Client: This site on ribosomal large subunit pseudouridine synthase D, from Staphylococcus sp. EG-SA-1, is mostly loops, with charged side chains, exposed backbone and hydrophobic patches side by side. How does an 85-residue minibinder satisfy such mixed chemistry?

The target sequence is: MAHRSLAAQIASHSLLRAYVALVHGHIKELTGTVDAPIARNPNRRKEMAVVPGGRRAVTHYKVLEEYEGYTLLECRLETGRTHQIRVHMAHIGRPVVGDPVYAKDTPDLGGQLLHAARIGFSHPVSGERMEFLSPVPAYFTGYLTKLRSRTIIDCSSIEYLQGVPKG

The starting binder is: QKYKSPEEAAEALLREAREARKRAEKLPKEDLIEFLNKSRKLMRRVFKARRKAKKIPNPEKALRLFEKAIETLRQVQRIIFRRLQ

Predicted structure:
Amino acid sequence: MAHRSLAAQIASHSLLRAYVALVHGHIKELTGTVDAPIARNPNRRKEMAVVPGGRRAVTHYKVLEEYEGYTLLECRLETGRTHQIRVHMAHIGRPVVGDPVYAKDTPDLGGQLLHAARIGFSHPVSGERMEFLSPVPAYFTGYLTKLRSRTIIDCSSIEYLQGVPKG
Amino acid sequence: QKYKSPEEAAEALLREAREARKRAEKLPKEDLIEFLNKSRKLMRRVFKARRKAKKIPNPEKALRLFEKAIETLRQVQRIIFRRLQ
Repeated sequence: MAHRSLAAQIASHSLLRAYVALVHGHIKELTGTVDAPIARNPNRRKEMAVVPGGRRAVTHYKVLEEYEGYTLLECRLETGRTHQIRVHMAHIGRPVVGDPVYAKDTPDLGGQLLHAARIGFSHPVSGERMEFLSPVPAYFTGYLTKLRSRTIIDCSSIEYLQGVPKG
Repeated sequence: QKYKSPEEAAEALLREAREARKRAEKLPKEDLIEFLNKSRKLMRRVFKARRKAKKIPNPEKALRLFEKAIETLRQVQRIIFRRLQ
């Protein structure tokens, strides 16, 4: 019951999914949208890419914090395609830090700095709107403490980064 | 824009940062988002100038001034953040 209803919410795009991602570089606009279709890369079958005629993929982002050379983003998914945030951020030239597939010249961290921080859905029986927060884990926040010139841009960053000094 | 020395660049950018701090305290709330973006652009100019200064002999004074500019701009953004809450 609950499994199938959640799958239906994914299919109908009623599932709220918000991620925290650290990307290389500067994001000029404080909010934005990457609307670009995704499919398997025809030249690299193990990778995904923005491909004309691919499956619809839409990622909304908001700048949470800025660092020298990096930007911390909230990414809200309208769709849930494989590697969507990683592919979309790379597509706009701001790849996720530590991404072994889609980023060039990135530190080897054993994986990308991308965390599913918030999930929202309607309870499959009662219809009640529910939201859950998963704060950014210590390996991610630990990396952030090593970066220079931290500047908080949006107050929702505080909720995501519990245990990191406000600076 | 060209400066005669990295120290001149750092002094100019620090003056701009200090003026921005004064303005962040006084601007109407409706102007703060636009001003936040101006502050973000100024910080990027500081980073760029600082990177150039690291490549020139005896950069210590300029680097100290750039660090002061960076901290001042962090104060600007903290002021804006607090006022927008």

Consultant: It meets the site with its second and third helices. Every structure here, and every verdict on whether binding rises, falls or holds, is computed rather than measured.

Client: On binder helix 2, Asn37 only grazes target Lys28 and Leu30. Binder Arg40 hydrogen-bonds to the backbone of target Ile27 and Lys28, lies against Leu30 and forms a salt bridge with Glu66. Does N37F with R40Y reduce predicted affinity?

Consultant: Yes, predicted affinity falls sharply, and no reliable binding arrangement emerges. Losing arginine's charge and hydrogen bonds is a plausible cause, but the two mutations cannot be separated.

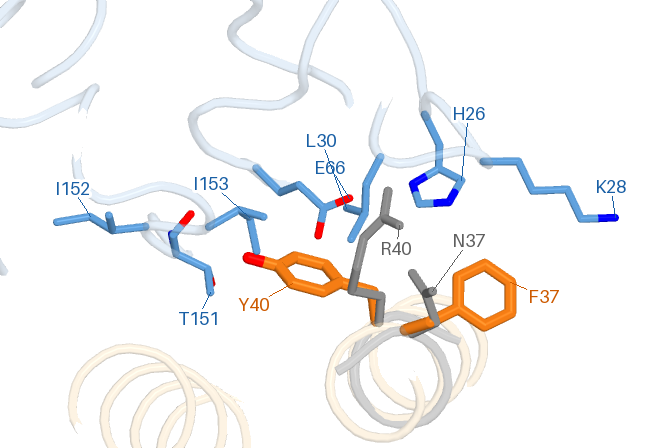
Binder mutations N37F and R40Y, with old side chains gray and new ones orange, near target residues in blue, including Lys28, Leu30 and Glu66. The close-ups each come from a single predicted structure, whose polar contacts are dashed; only those that persist from model to model count as bonds in the text.

Client: Is modelled binding enhanced by R40D alone, which changes that same partner of target Ile27, Lys28, Leu30 and Glu66?

Consultant: No, it is predicted to be greatly diminished, with no dependable placement of the binder. Aspartate is probably too short to span these residues, cannot donate the hydrogen bonds, and would repel target Glu66.

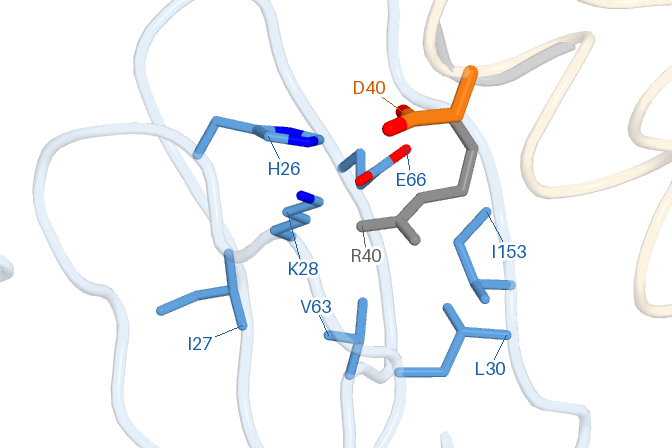
R40D beside target Ile27, Lys28, Leu30 and Glu66.

Client: Binder Glu67, on helix 3, forms a salt bridge with target Arg148. True or false: the E67R variant is predicted to bind less tightly than the running best.

Consultant: False; computed binding is roughly equal, so the starting design remains the running best. The new arginine sits near the like charge of target Arg150, while binder Arg44 gains a hydrogen bond to target His26. The salt bridge seems dispensable, or its loss is offset.

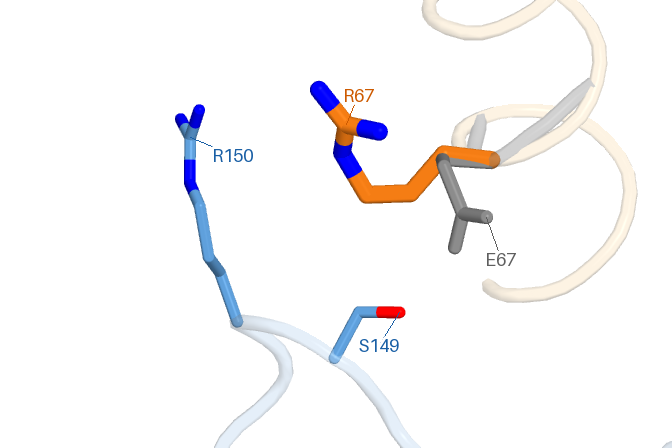
E67R with target Ser149 and Arg150.

Client: Binder Phe47, on helix 2, rests against target Glu68 and Ser149. Does F47E, together with E67T at the partner of target Arg148, reduce expected affinity?

Consultant: Yes, expected affinity drops steeply, and the binder's position becomes uncertain. Since position 67 tolerates a charge reversal, suspicion falls on F47E, which would put an acid beside target Glu68, though this variant does not isolate it.

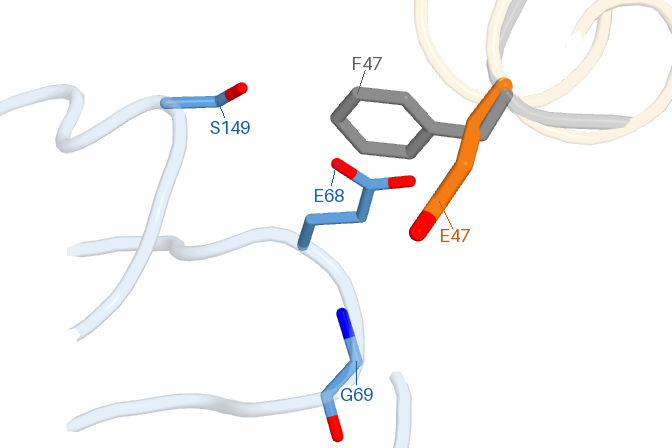
F47E near target Glu68, Gly69 and Ser149.

Client: Binder Glu25, on helix 1, has no lasting target contact, while Arg74, on helix 3, hydrogen-bonds to the backbone of target Arg150. Is predicted binding enhanced by E25A with R74Q?

Consultant: Yes, predicted binding is enhanced, and this variant becomes the running best. Gln74 keeps the backbone bond. Binder Asn37 now touches target Leu30, binder Arg40 reaches target Ile153, and binder Arg44 hydrogen-bonds to target His26. Glutamine may avoid repulsion near target Arg150, and alanine may steady its helix, but neither can be credited alone.

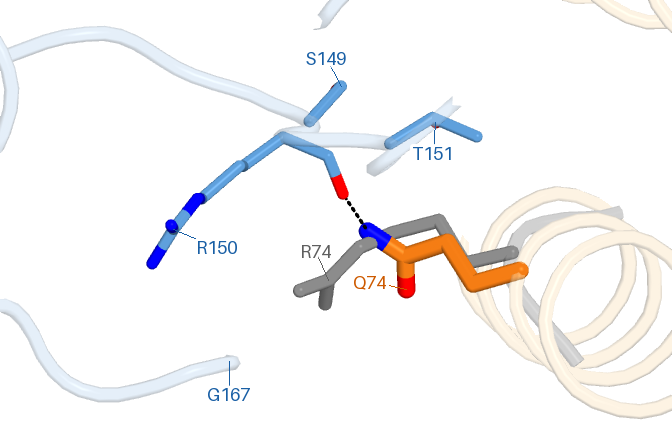
R74Q alongside target Ser149, Arg150 and Thr151.

Client: Binder Gln77, on helix 3, sits against target Thr151. True or false: the Q77A variant is modelled to bind less tightly than the running best.

Consultant: True, it is modelled to bind far less tightly. Ala77 only brushes target Ile152 and Ile153, and the binder shifts. Its Met43 and Phe47 meet target Ile152 and its Arg44 pairs with target Glu66, but its Leu36, Asn37 and Arg40 lose packing against target Ile153, Leu30 and Glu66, respectively. Glutamine's reach may help hold the helices in register.

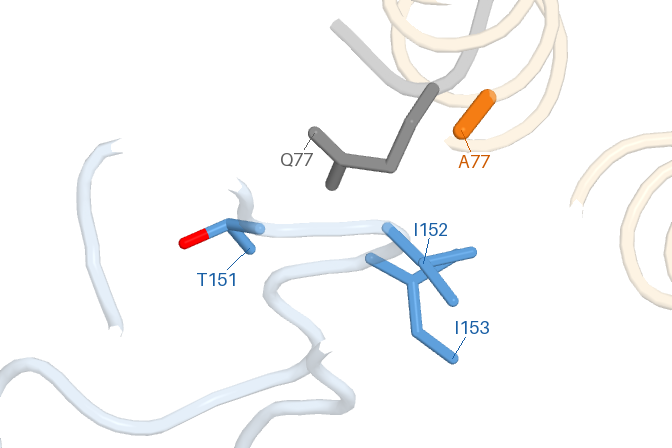
Q77A facing target Thr151, Ile152 and Ile153.

Client: In the running best, binder Asn37 touches target Leu30, and binder Phe47 touches target Glu68 and Ser149. Does N37S with F47H reduce computed affinity?

Consultant: Yes, computed affinity decreases greatly, leaving no trustworthy complex to inspect. Serine is shorter than asparagine, and histidine is smaller and more polar than phenylalanine, so packing could suffer at either position.

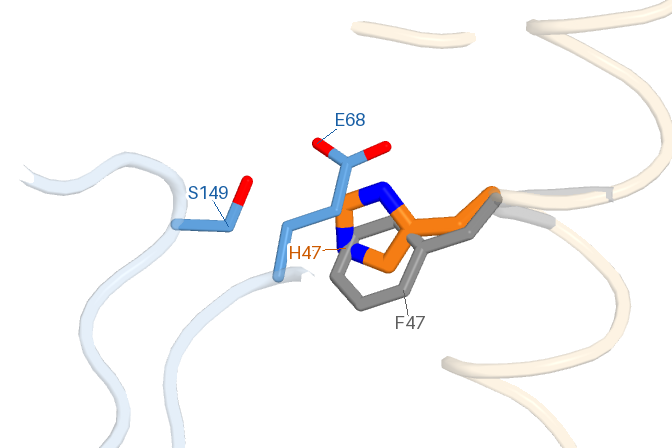
F47H next to target Glu68 and Ser149.

Client: Binder Arg21, on helix 1, makes no consistent contact with the target. Is predicted binding enhanced by R21K?

Consultant: Yes, it is enhanced in the prediction, and R21K joins the running best. Lys21 also stays out of the interface, so the contacts do not explain the gain.

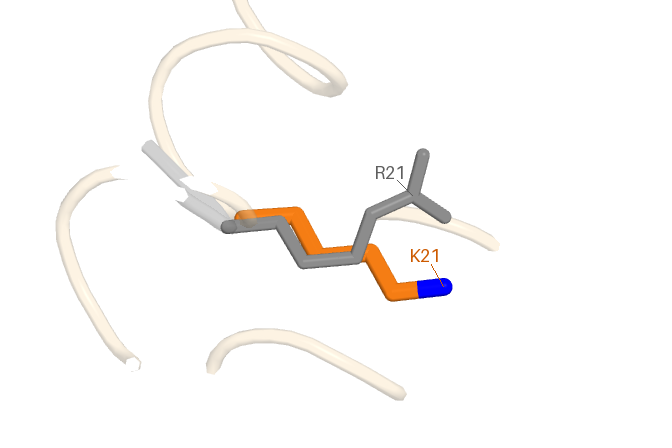
R21K, with no target residue near enough to be drawn.

Client: F47Y adds a hydroxyl to the binder ring that lies against target Glu68 and Ser149. True or false: this variant is expected to bind less tightly than the running best.

Consultant: True, expected binding is weaker, so Phe47 stays. Tyrosine keeps the contact with target Glu68 but loses Ser149. The hydroxyl may displace the ring or be costly to shield from water.

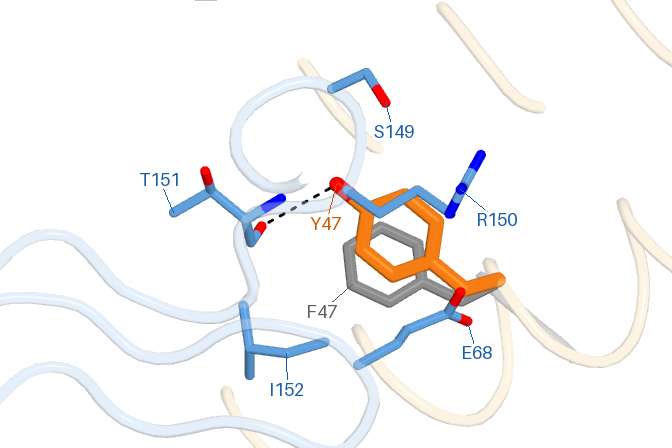
F47Y with target Glu68 and Ser149 through Ile152.

Client: On binder helix 3, Glu71 and Gln75 have no stable target contacts, while Phe81 leans on target Ile153 and Cys155. Does combining E71K, Q75E and F81L reduce predicted affinity?

Consultant: No, predicted affinity increases, and all three carry forward. Leu81 nestles against target Ile152 and Ile153, while binder Lys71 and Glu75 remain outside the interface. Leucine may fit the isoleucines better, and the new charges, a helical turn apart, could stabilize the helix. Their separate contributions are unknown.

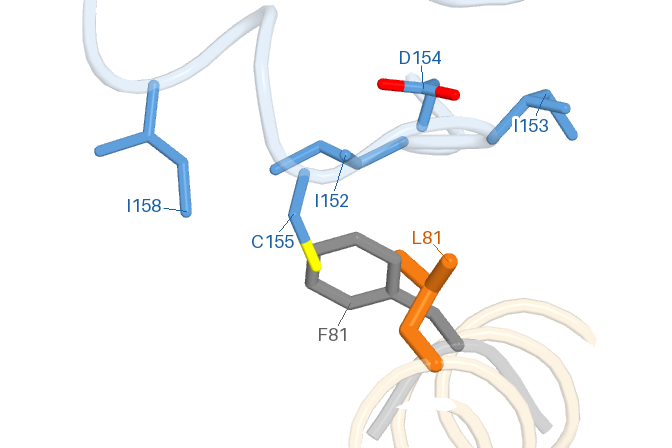
F81L beside target Ile152, Ile153 and Cys155.

Client: On binder helix 2, Phe35 has no persistent target contact, and Leu36 touches target Ile153. Is modelled binding enhanced by F35L with L36I?

Consultant: Yes, modelled binding is enhanced, and both enter the running best. Ile36 lies against target Leu30 instead, and binder Leu35 still lacks a regular target partner. Isoleucine's branching may suit this hydrophobic spot, although position 35 could act through the binder's own packing.

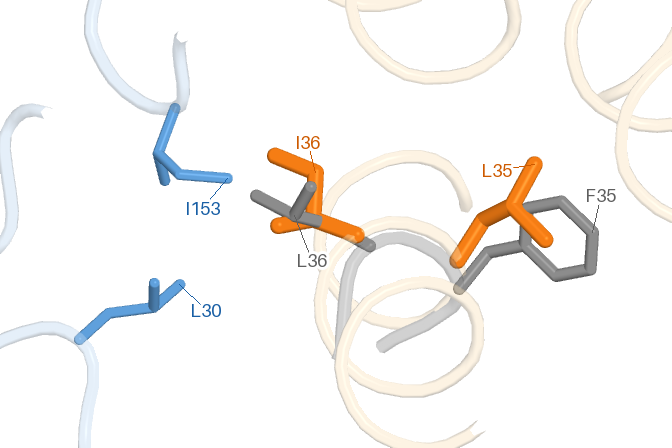
L36I and F35L with target Leu30 and Ile153.

Client: Binder Phe47 still meets target Glu68 and Ser149, and binder Gln77 now touches target Thr151 and Ile153. True or false: F47L with Q77M is predicted to bind less tightly than the running best.

Consultant: True, predicted binding is far weaker, with no credible docked arrangement. Hydrophobic character alone seems insufficient: the flat ring, the polar amide or both may matter.

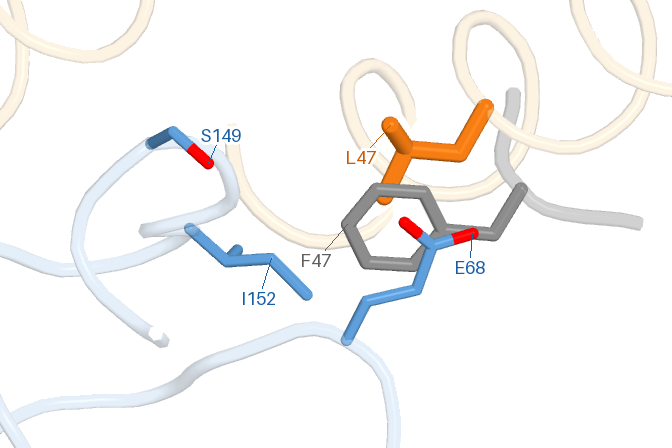
F47L near target Glu68, Ser149 and Ile152.

Client: Binder Ile70, on helix 3, contacts target Ser149. Does I70V, together with Q77E at the neighbour of target Thr151 and Ile153, reduce expected affinity?

Consultant: Yes, expected affinity falls a long way, and the binder cannot be placed reliably. Glutamate keeps glutamine's size but brings a charge that may be costly to bury, while valine shortens a packing side chain. Either could be responsible.

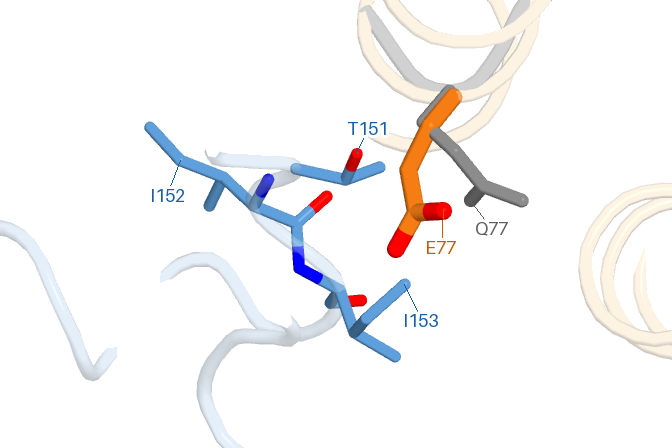
Q77E opposite target Thr151, Ile152 and Ile153.

Client: Binder Arg50, on helix 2, forms a salt bridge with target Glu68. Binder Ile70 touches target Ser149, and binder Gln74 bonds to the backbone of target Arg150. Is computed binding enhanced by R50T, I70V and Q74R together?

Consultant: No, computed binding is much diminished, and the binder sits differently. Its Thr50 skims target Thr151, its Val70 meets target Ile152, and its Arg74 forms a salt bridge with target Glu65 and a hydrogen bond to the Glu66 backbone. Losing the Glu68 pairing may free the binder to move, though no mutation is isolated. New contacts need not mean a better interface.

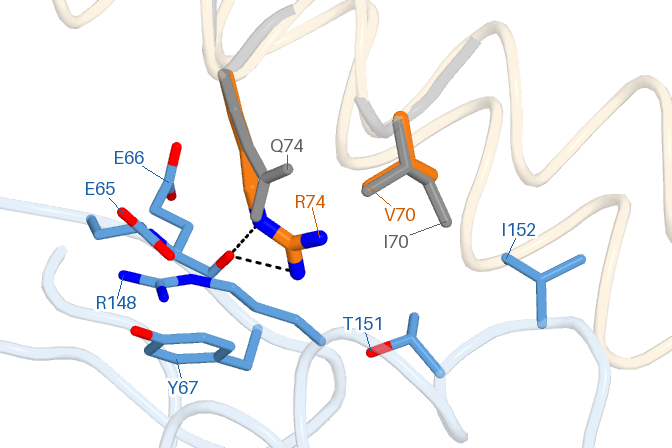
Q74R and I70V with target Glu65, Glu66, Thr151 and Ile152.

Client: Binder Arg40 links the backbone of target Ile27 and Lys28 with Leu30, Glu66 and Ile153, while binder Arg50 pairs with target Glu68. True or false: R40Q with R50Y is modelled to bind less tightly than the running best.

Consultant: True, modelled binding is much weaker, and no well-defined complex appears. Both replacements are neutral, so the likely cost is the loss of salt bridges to the target's glutamates.

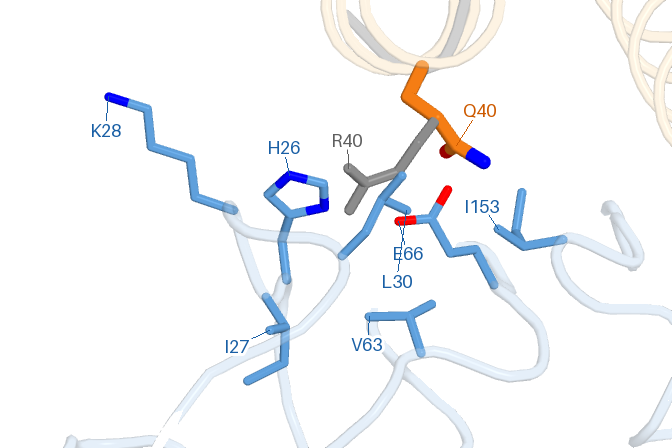
R40Q among target Ile27, Lys28, Leu30, Glu66 and Ile153.

Client: Binder Phe47 and Arg50 both engage target Glu68, and the ring also touches Ser149. Does F47Q with R50Y reduce predicted affinity?

Consultant: Yes, predicted affinity decreases severely, and the binding geometry is unresolved. Target Glu68 would lose both its packing partner and its countercharge, which probably explains the decline, though the shares are unknown.

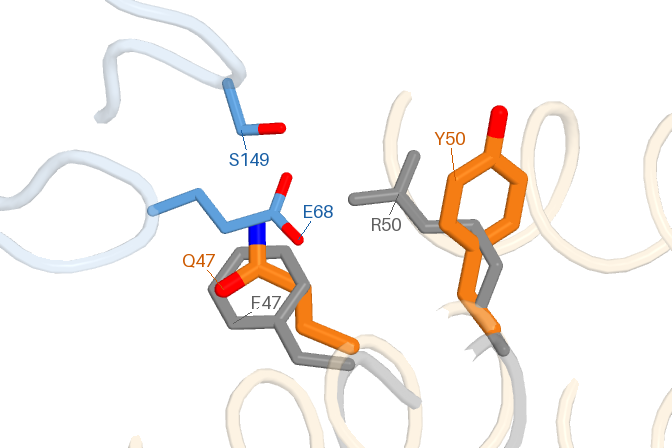
F47Q and R50Y beside target Glu68 and Ser149.

Client: Which design comes out best overall?

Consultant: The one carrying R21K, E25A, F35L, L36I, E71K, R74Q, Q75E and F81L. It is predicted to bind far better than the start, with a confidently modelled interface.

Its sequence is: QKYKSPEEAAEALLREAREAKKRAAKLPKEDLIELINKSRKLMRRVFKARRKAKKIPNPEKALRLFEKAIKTLQEVQRIILRRLQ

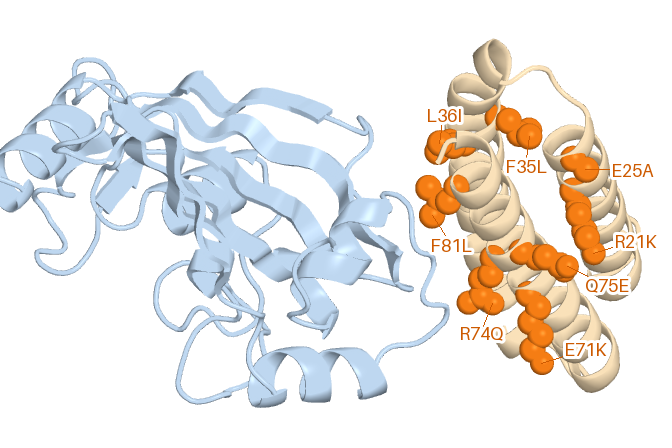
The whole final complex, with the target pale blue, the binder pale orange, and side chains that differ from the start as orange spheres.

Client: What does this target want from a binder?

Consultant: On binder helix 2, the predictions favor long, positive side chains: Arg40 for target Glu66 and the backbone of Ile27 and Lys28, and probably Arg50 for target Glu68, although position 50 changes only alongside others. Between them they favor the plain aromatic ring of Phe47 against target Glu68 and Ser149, where even tyrosine fares worse. Binder Ile36 and Asn37 cover target Leu30, and binder Arg44 rests on target His26.

On helix 3, they favor neutral amides along the target loop, with Gln74 bonding to the backbone of target Arg150 and Gln77 fitting against target Thr151 and Ile153. Aliphatic side chains flank these, Ile70 at target Ser149 and Leu81 at target Ile152 and Ile153. Support for binder positions 36, 37, 70, 74 and 81 comes only from combined mutations.

The predictions argue against an acid at binder position 40, a truncated side chain at 77, and variants that give up Phe47 or either salt-bridging arginine. Positions away from the interface also deserve attention, since a change as mild as R21K improves predicted binding.